Nanobody changes against a Sphingomonadales antibiotic biosynthesis monooxygenase

A loop glutamate, reached by both CDR2 and CDR3 of the starting nanobody, marked the binding site on the target, an antibiotic biosynthesis monooxygenase from Sphingomonadales. All structures and binding effects described here were computed, and none was measured in an experiment.

Target sequence: MLIIEGWLKLATGEFDKVVDAARTMVAETVKEEGCLTYAFSRDINDPDLIRIAERWETAEALAAHGQSAHMAAFNKAMGGVKREGAELWLYSGEAVRRIM

Starting nanobody (VHH): EVQVVESGGGLVQPGGSLRLSCAASGFSESFSKYSVGWYRQAPGNQHERVAIIYASGSTVYPDSVKGRFTISRDNAKNTGYLQMNSLKSEDTAVYYCATRSKGSKDPGDYYWGQGTQVTVSS

The two are predicted to dock like this:
Amino acid sequence: MLIIEGWLKLATGEFDKVVDAARTMVAETVKEEGCLTYAFSRDINDPDLIRIAERWETAEALAAHGQSAHMAAFNKAMGGVKREGAELWLYSGEAVRRIM
Amino acid sequence: EVQVVESGGGLVQPGGSLRLSCAASGFSESFSKYSVGWYRQAPGNQHERVAIIYASGSTVYPDSVKGRFTISRDNAKNTGYLQMNSLKSEDTAVYYCATRSKGSKDPGDYYWGQGTQVTVSS
Repeated sequence: MLIIEGWLKLATGEFDKVVDAARTMVAETVKEEGCLTYAFSRDINDPDLIRIAERWETAEALAAHGQSAHMAAFNKAMGGVKREGAELWLYSGEAVRRIM
Repeated sequence: EVQVVESGGGLVQPGGSLRLSCAASGFSESFSKYSVGWYRQAPGNQHERVAIIYASGSTVYPDSVKGRFTISRDNAKNTGYLQMNSLKSEDTAVYYCATRSKGSKDPGDYYWGQGTQVTVSS
């Protein structure tokens, strides 16, 4: 399983410009073959920080996601948004056990 | 609720072949909307994905079985298949079928069978 986690920091006031595009990105991505988890979450302590969590069944599924039309559309929408930073990490691993 | 039942396991000599079946039922959508995966677990090991076929017909195999195993599906019969050729002693395991809806929002929503034993021995 492949796991992506990280964050995207927007400039103050920019979130409203992209929230609809972000919702569409999530809605289309969760339909993709091999998508196990896909979430954008607004940080409870920083309204301009978006936390990102993804799980992909296979490397092929993640590669196909990178070539998707909704990825291209989201990247275009983000082009009009002032960003202050981003960090994403890719991990490989498996769940040990469910604790809740 | 979705249910899956594996069959076709058994004892086979090295170099032999087996065909596993995964009969599925209880879908809220057409079976054609679900992925079918085969997993195996040998004693003392973690389970390993050995094949998956997506709703699109796309297939994925790890290097350990690529070229020897072939996954297929018959959507009219609600059945997935795993053709295992050129079997080796290291292929000895319990084989599990799993299925998942393409549109599922819960990442833990695999529907698992009870497993079928495959033993490769002289």

Numbering ran sequentially along each chain, without an antibody scheme. That glutamate, target Glu57, accepted hydrogen bonds from binder Tyr54 and Tyr110, while its backbone bonded to framework Arg49. CDR2 also lay against target Glu33, Gly34, Thr58 and Glu60, and CDR3 against target Glu33, Cys35, Leu36 and Arg55. Each mutant was made from, and compared with, the best design so far, called the parent sequence.

1. Change: Tyr54→Thr in CDR2. The tyrosine had rested against target Glu33 and Gly34 and hydrogen-bonded to Glu57. Predicted effect on the binder's hold on the target: looser. The mutant could not be placed reliably, so its contacts were unknown. Threonine kept a hydroxyl but probably lacked the reach and broad surface of the ring. The parent sequence was kept.

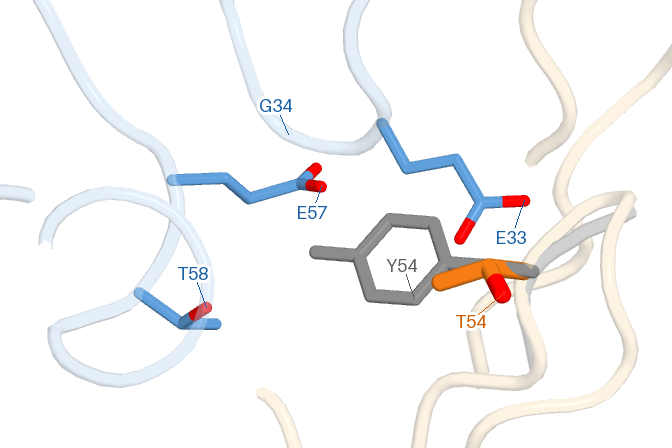
Tyr54→Thr laid onto the earlier pose near target Glu33, Gly34, Glu57 and Thr58, with the old side chain gray, the new one orange and target residues blue. Dashes in these pictures mark polar contacts in a single prediction; a bond that most other predictions lack is treated as absent in the text.

2. Ser56→Gly and Ser58→Tyr were made together in CDR2. Ser56 had hydrogen-bonded to target Glu33 through both backbone and side chain, while Ser58 had only grazed it. Following these changes, the binder was predicted to bind more weakly. No dependable arrangement of the complex emerged. A lost hydroxyl, a more flexible loop or the bulky tyrosine could each have been responsible, and neither change was retained.

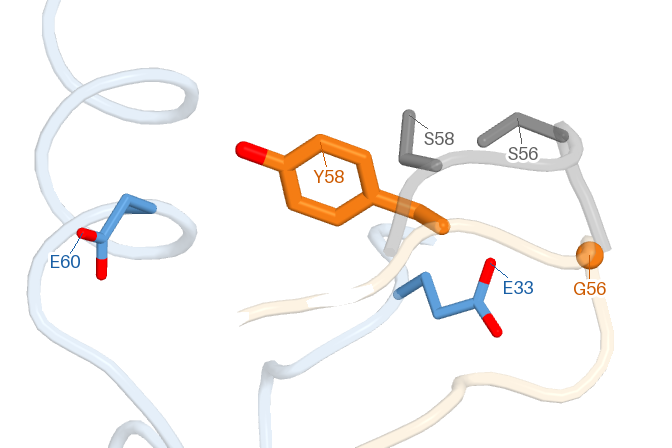
Ser56→Gly and Ser58→Tyr, with target Glu33 and Glu60.

3. Ala55→Thr and Val60→Ile were paired in CDR2. The backbone of Ala55 had bonded to target Glu33, and Val60 had leaned on target Thr58 and Glu60. The changes helped predicted binding, and this mutant became the parent sequence. Thr55 kept the backbone bond and added a side-chain hydrogen bond and packing with Glu33, while Ile60 covered the same residues as valine. Binder Ser56 lost its bonds to Glu33, and binder Arg100 its bond to the backbone of target Cys35. A closer fit at either changed position may have outweighed those losses.

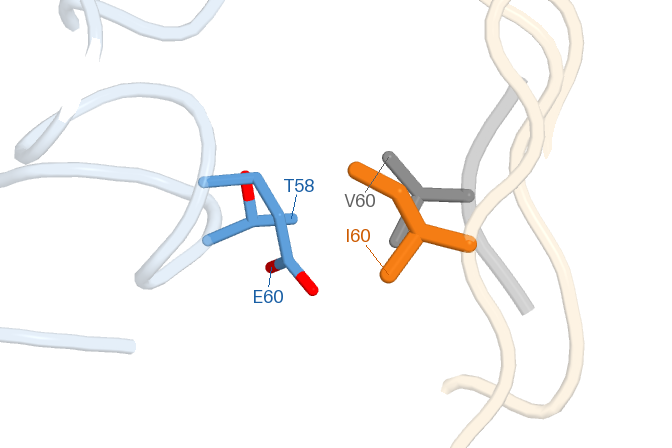
Val60→Ile beside target Thr58 and Glu60.

4. Change: Thr55→Ser, at the CDR2 residue that had packed against target Glu33 and bonded to it through backbone and hydroxyl. Predicted effect on the binder's hold: much looser. The mutant had no trustworthy placement. Since serine also carries a hydroxyl, the result suggested that threonine's methyl group mattered, perhaps for packing or for orienting that hydroxyl. Thr55 stayed.

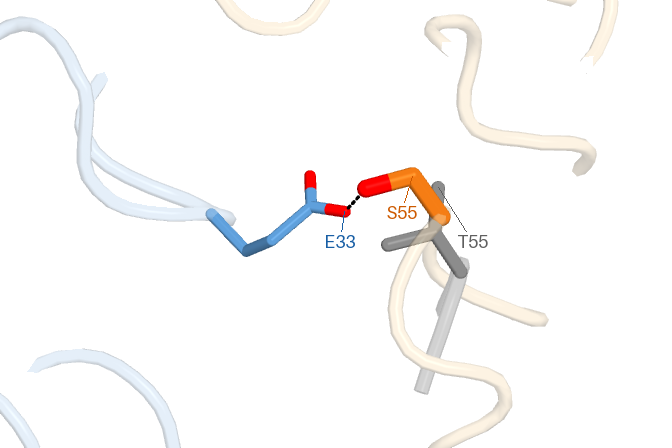
Thr55→Ser beside target Glu33.

5. Ile60→Arg replaced the CDR2 side chain lying against target Thr58 and Glu60. Following this change, the binder was predicted to bind far more weakly, and Ile60 was kept. No new contacts could be assigned with confidence. Although the nearby glutamate offered an opposite charge, this spot seemed to suit a compact, branched hydrocarbon better than a long, flexible cation.

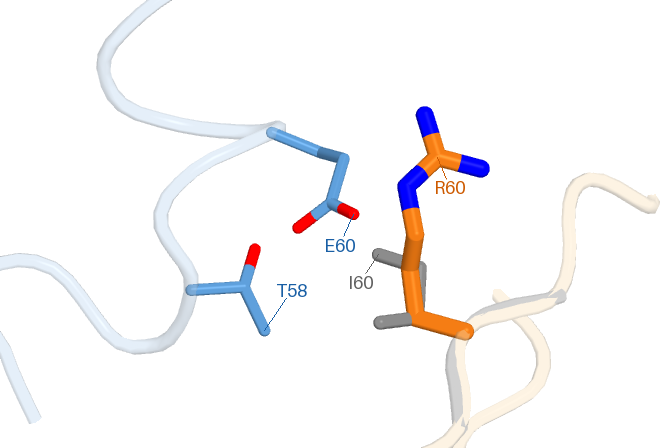
Ile60→Arg laid onto the earlier pose, with target Thr58 and Glu60.

6. Tyr54→Ser and Ile60→Tyr were combined in CDR2. In the parent sequence, Tyr54 had covered target Glu33 and Gly34 and bonded to Glu57 and Thr58, while Ile60 had met target Thr58 and Glu60. The changes hurt predicted binding badly and were dropped. The binder's position was left uncertain. Serine was probably too short to replace the ring, and tyrosine may have crowded position 60, but the effects could not be separated.

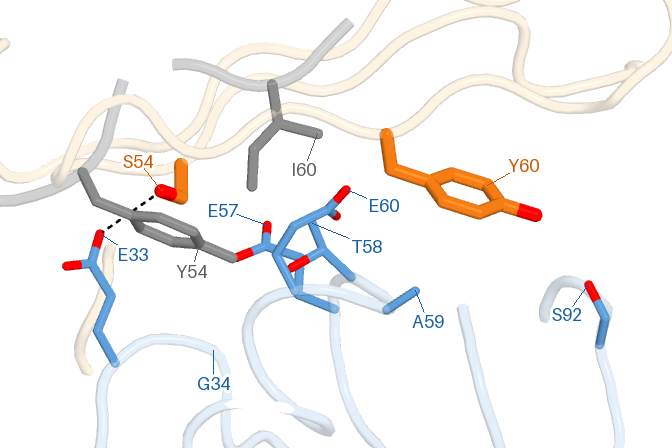
Tyr54→Ser and Ile60→Tyr among target residues including Glu33, Gly34, Glu57, Thr58 and Glu60.

7. Change: Gly108→Leu in CDR3, where glycine had made no lasting contact with the target. Predicted effect on the binder's hold: much tighter. Leu108 settled against target Ala95, and binder Lys105 gained hydrogen bonds to the backbones of target Val30 and Cys35, along with packing against Leu36. Binder Tyr54 lost its packing with target Gly34, as did binder Pro107 with Leu36. Leucine plausibly supplied a hydrophobic foothold and steadied the loop in a useful shape. This mutant became the parent sequence.

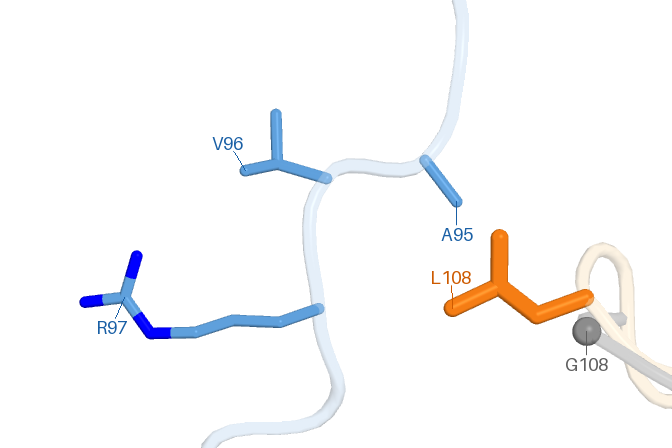
Gly108→Leu, with the old binder laid onto the new pose near target Ala95, Val96 and Arg97.

8. Ser58→Met altered a CDR2 residue that by then had no consistent target contact. Following this change, the binder was predicted to bind more strongly, and Met58 was carried forward. It lay against target Glu60, while binder Tyr54 gained packing with target Glu57 and binder Arg100 formed a salt bridge to the same residue. The flexible methionine probably reached the hydrocarbon part of Glu60, which serine had been too short to cover.

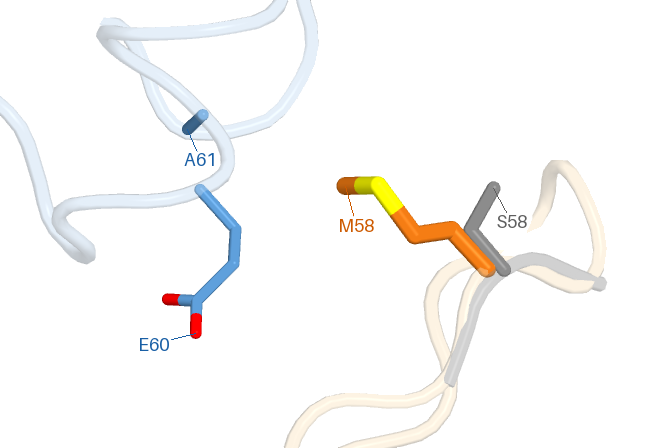
Ser58→Met beside target Glu60 and Ala61.

9. Ser56→Lys was made in CDR2, where the serine now only brushed target Glu33. The change was about neutral for predicted binding. Lysine likewise made only glancing contact and formed no salt bridge, which suggested that a positive charge merely near the glutamate added little. The parent sequence was unchanged.

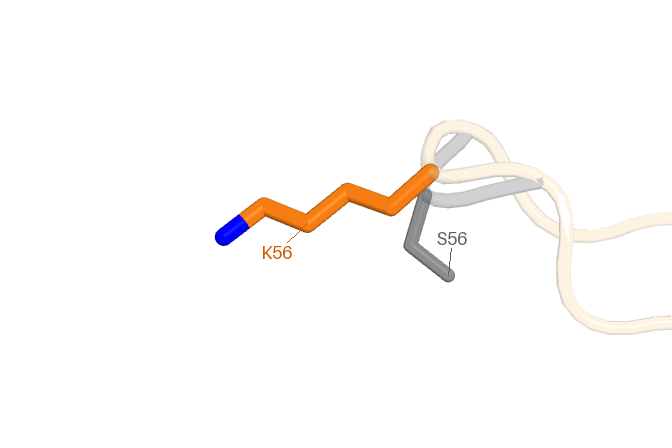
Ser56→Lys, with no target residue close enough to be drawn.

10. Change: Glu29→Asp in CDR1, at a residue without a stable target contact. Predicted effect on the binder's hold: neither appreciably tighter nor looser. Aspartate also found no partner, and although binder Tyr54 lost its packing with target Glu57, this carried no evident cost. Shortening an acidic side chain outside the interface apparently mattered little. Glu29 was retained.

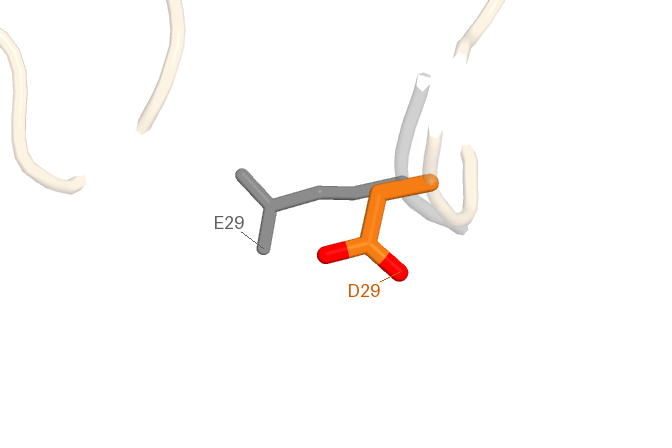
Glu29→Asp, with no target residue near enough to appear.

11. Tyr54→Leu in CDR2 was paired with Tyr110→Arg in CDR3. Tyr54 had packed against target Glu33 and Glu57 and bonded to Glu57 and Thr58; Tyr110 had also bonded to Glu57. Following these changes, the binder was predicted to bind far more weakly, and both were discarded. Leu54 kept only the Glu33 packing, Arg110 formed a salt bridge with Glu57, and binder Leu108 gained contact with target Arg97. The new interactions apparently could not replace what the tyrosines had provided.

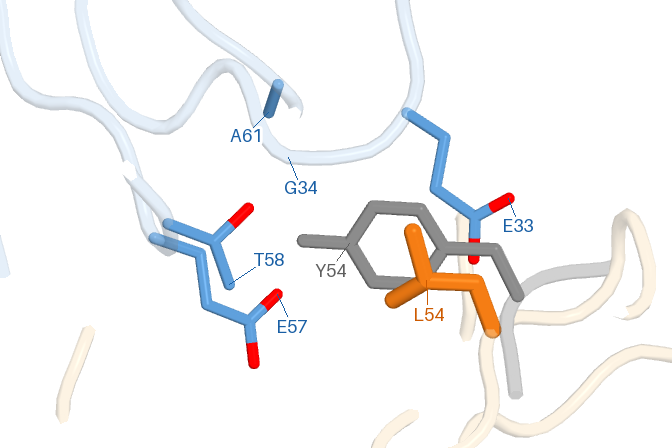
Tyr54→Leu near target Glu33, Gly34, Glu57 and Thr58.

12. Tyr54→Arg and Tyr110→Arg replaced the same tyrosines, both bonded to target Glu57, with Tyr54 also engaging target Glu33 and Thr58. The changes hurt predicted binding greatly and were not kept. Both arginines formed salt bridges with Glu57, and Arg54 preserved the Glu33 packing and Thr58 bond, though binder Ile60 lost its packing with Thr58. These contacts did not readily explain so large a loss. Crowding flexible positive side chains together and stripping away their water may have been costly.

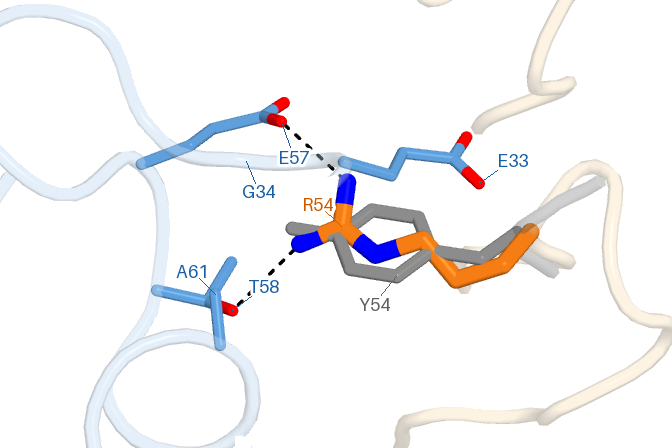
Tyr54→Arg near target Glu33, Gly34, Glu57 and Thr58.

13. Change: Thr55→His in CDR2, where threonine had held target Glu33 through hydrogen bonds and packing. Predicted effect on the binder's hold: much looser. Histidine made the same kinds of contact, binder Ser56 regained its bonds to Glu33, and binder Asp106 formed a salt bridge with target Arg98. However, binder Met58 came away from target Glu60, and binder Arg100 lost its bridge to target Glu57. The larger ring may have disturbed the wider fit. Thr55 remained.

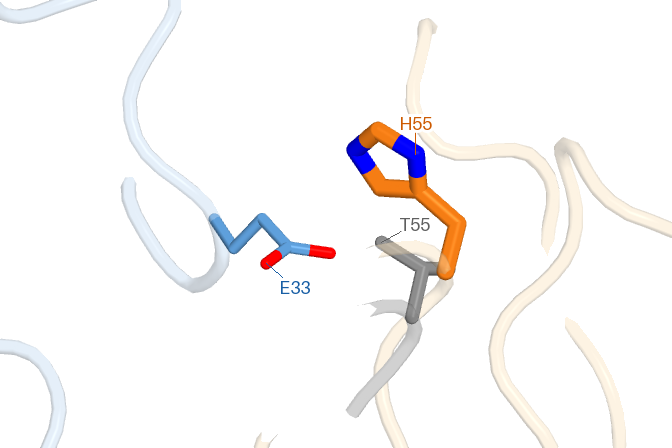
Thr55→His beside target Glu33.

14. Ile52→Thr and Tyr54→Leu were made together in CDR2. Ile52 had only skimmed target Glu57 and Thr58, whereas Tyr54 had bonded to both and packed against Glu33 and Glu57. Following these changes, the binder was predicted to bind much more weakly, so the parent sequence stood. The nanobody shifted on the target, Thr52 had no persistent contact, and Leu54 retained only Glu33. Loss of the tyrosine's hydrogen bonds was a likely contributor, though it was not tested alone here.

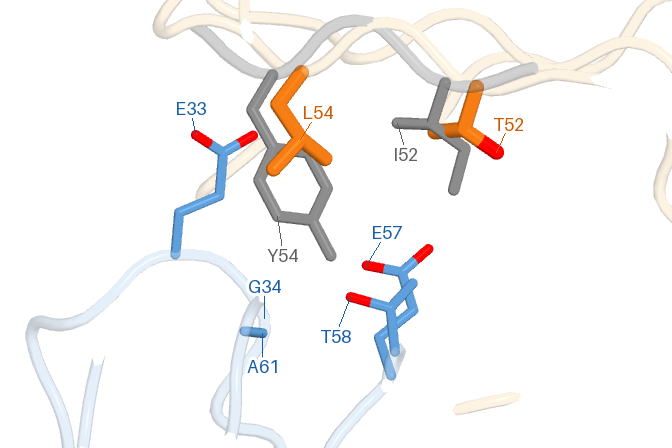
Ile52→Thr and Tyr54→Leu near target Glu33, Gly34, Glu57 and Thr58.

15. Thr55→Arg in CDR2 accompanied Tyr110→Lys in CDR3. Thr55 had bonded to and packed against target Glu33, and Tyr110 had bonded to target Glu57. The changes hurt predicted binding severely and were set aside. The complex was too uncertain for contacts to be read. Either long cation may have fitted poorly where a neutral hydrogen-bond donor had sat, despite the acidic partners.

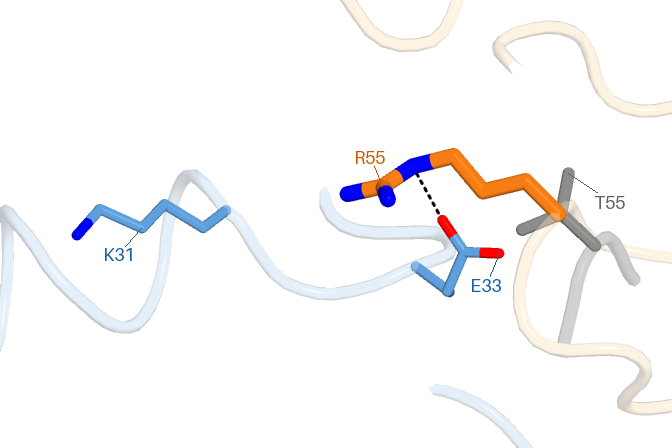
Thr55→Arg beside target Lys31 and Glu33.

16. Changes: Ser104→Thr and Leu108→Asn in CDR3. Ser104 had lightly touched target Cys35 and Leu36, and Leu108 had rested on target Ala95. Predicted effect on the binder's hold: much looser. Thr104 only grazed Leu36, and Asn108 scarcely met Ala95. Polar asparagine was probably a poor partner for alanine's methyl group, in keeping with mutant 7, although a contribution from Thr104 could not be excluded. Neither change was kept.

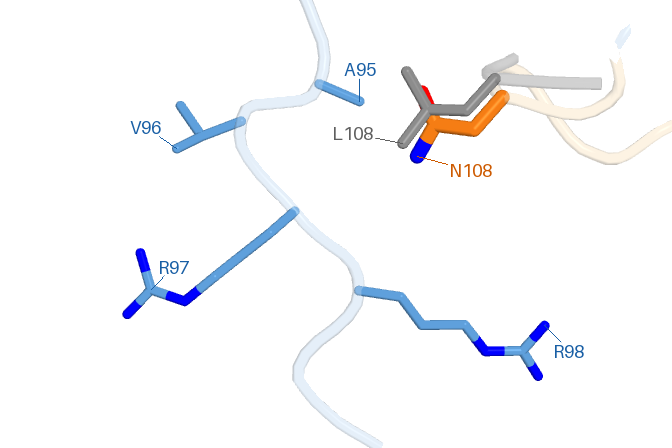
Leu108→Asn near target Ala95, Val96, Arg97 and Arg98.

The best design overall was mutant 8, which carried Ala55→Thr, Ser58→Met, Val60→Ile and Gly108→Leu. Its interface was modelled with confidence, and its predicted binding was far better than that of the starting nanobody.

Final sequence: EVQVVESGGGLVQPGGSLRLSCAASGFSESFSKYSVGWYRQAPGNQHERVAIIYTSGMTIYPDSVKGRFTISRDNAKNTGYLQMNSLKSEDTAVYYCATRSKGSKDPLDYYWGQGTQVTVSS

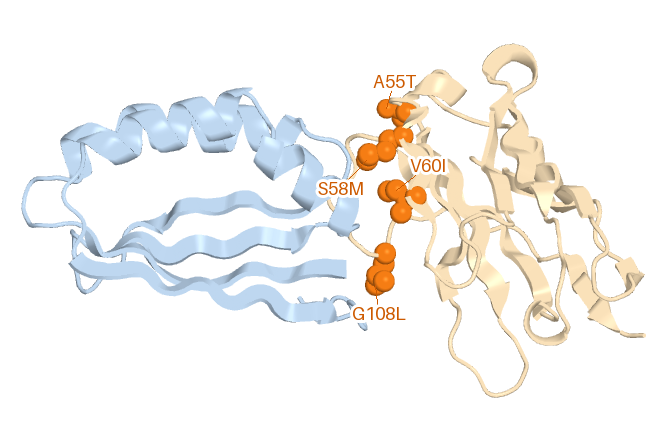
The whole final complex, with the target pale blue, the binder pale orange and the side chains that differ from the start as orange spheres.

Taken together, the predictions favored neutral hydrogen-bond donors and close packing against this acidic site. Binder position 54 was best served by tyrosine, spanning target Glu33, Glu57 and Thr58, and position 55 by threonine against Glu33, where both serine and histidine fared much worse. Binder Tyr110 and Arg100 completed the contacts around Glu57, although Tyr110 was never changed alone and Arg100 never changed at all.

Around that core, the predictions favored nonpolar side chains: methionine at binder position 58 against target Glu60, a branched residue such as isoleucine at 60 against target Thr58 and Glu60, and leucine at 108 against target Ala95. Binder Lys102, Lys105 and Pro107 added further CDR3 contacts, while the single changes at 29 and 56 made little difference. The predictions argued against shrinking Tyr54, against trading the contact residues at 54, 55, 60 or 110 for long positive side chains simply to match the target's charge, and probably against making position 108 polar.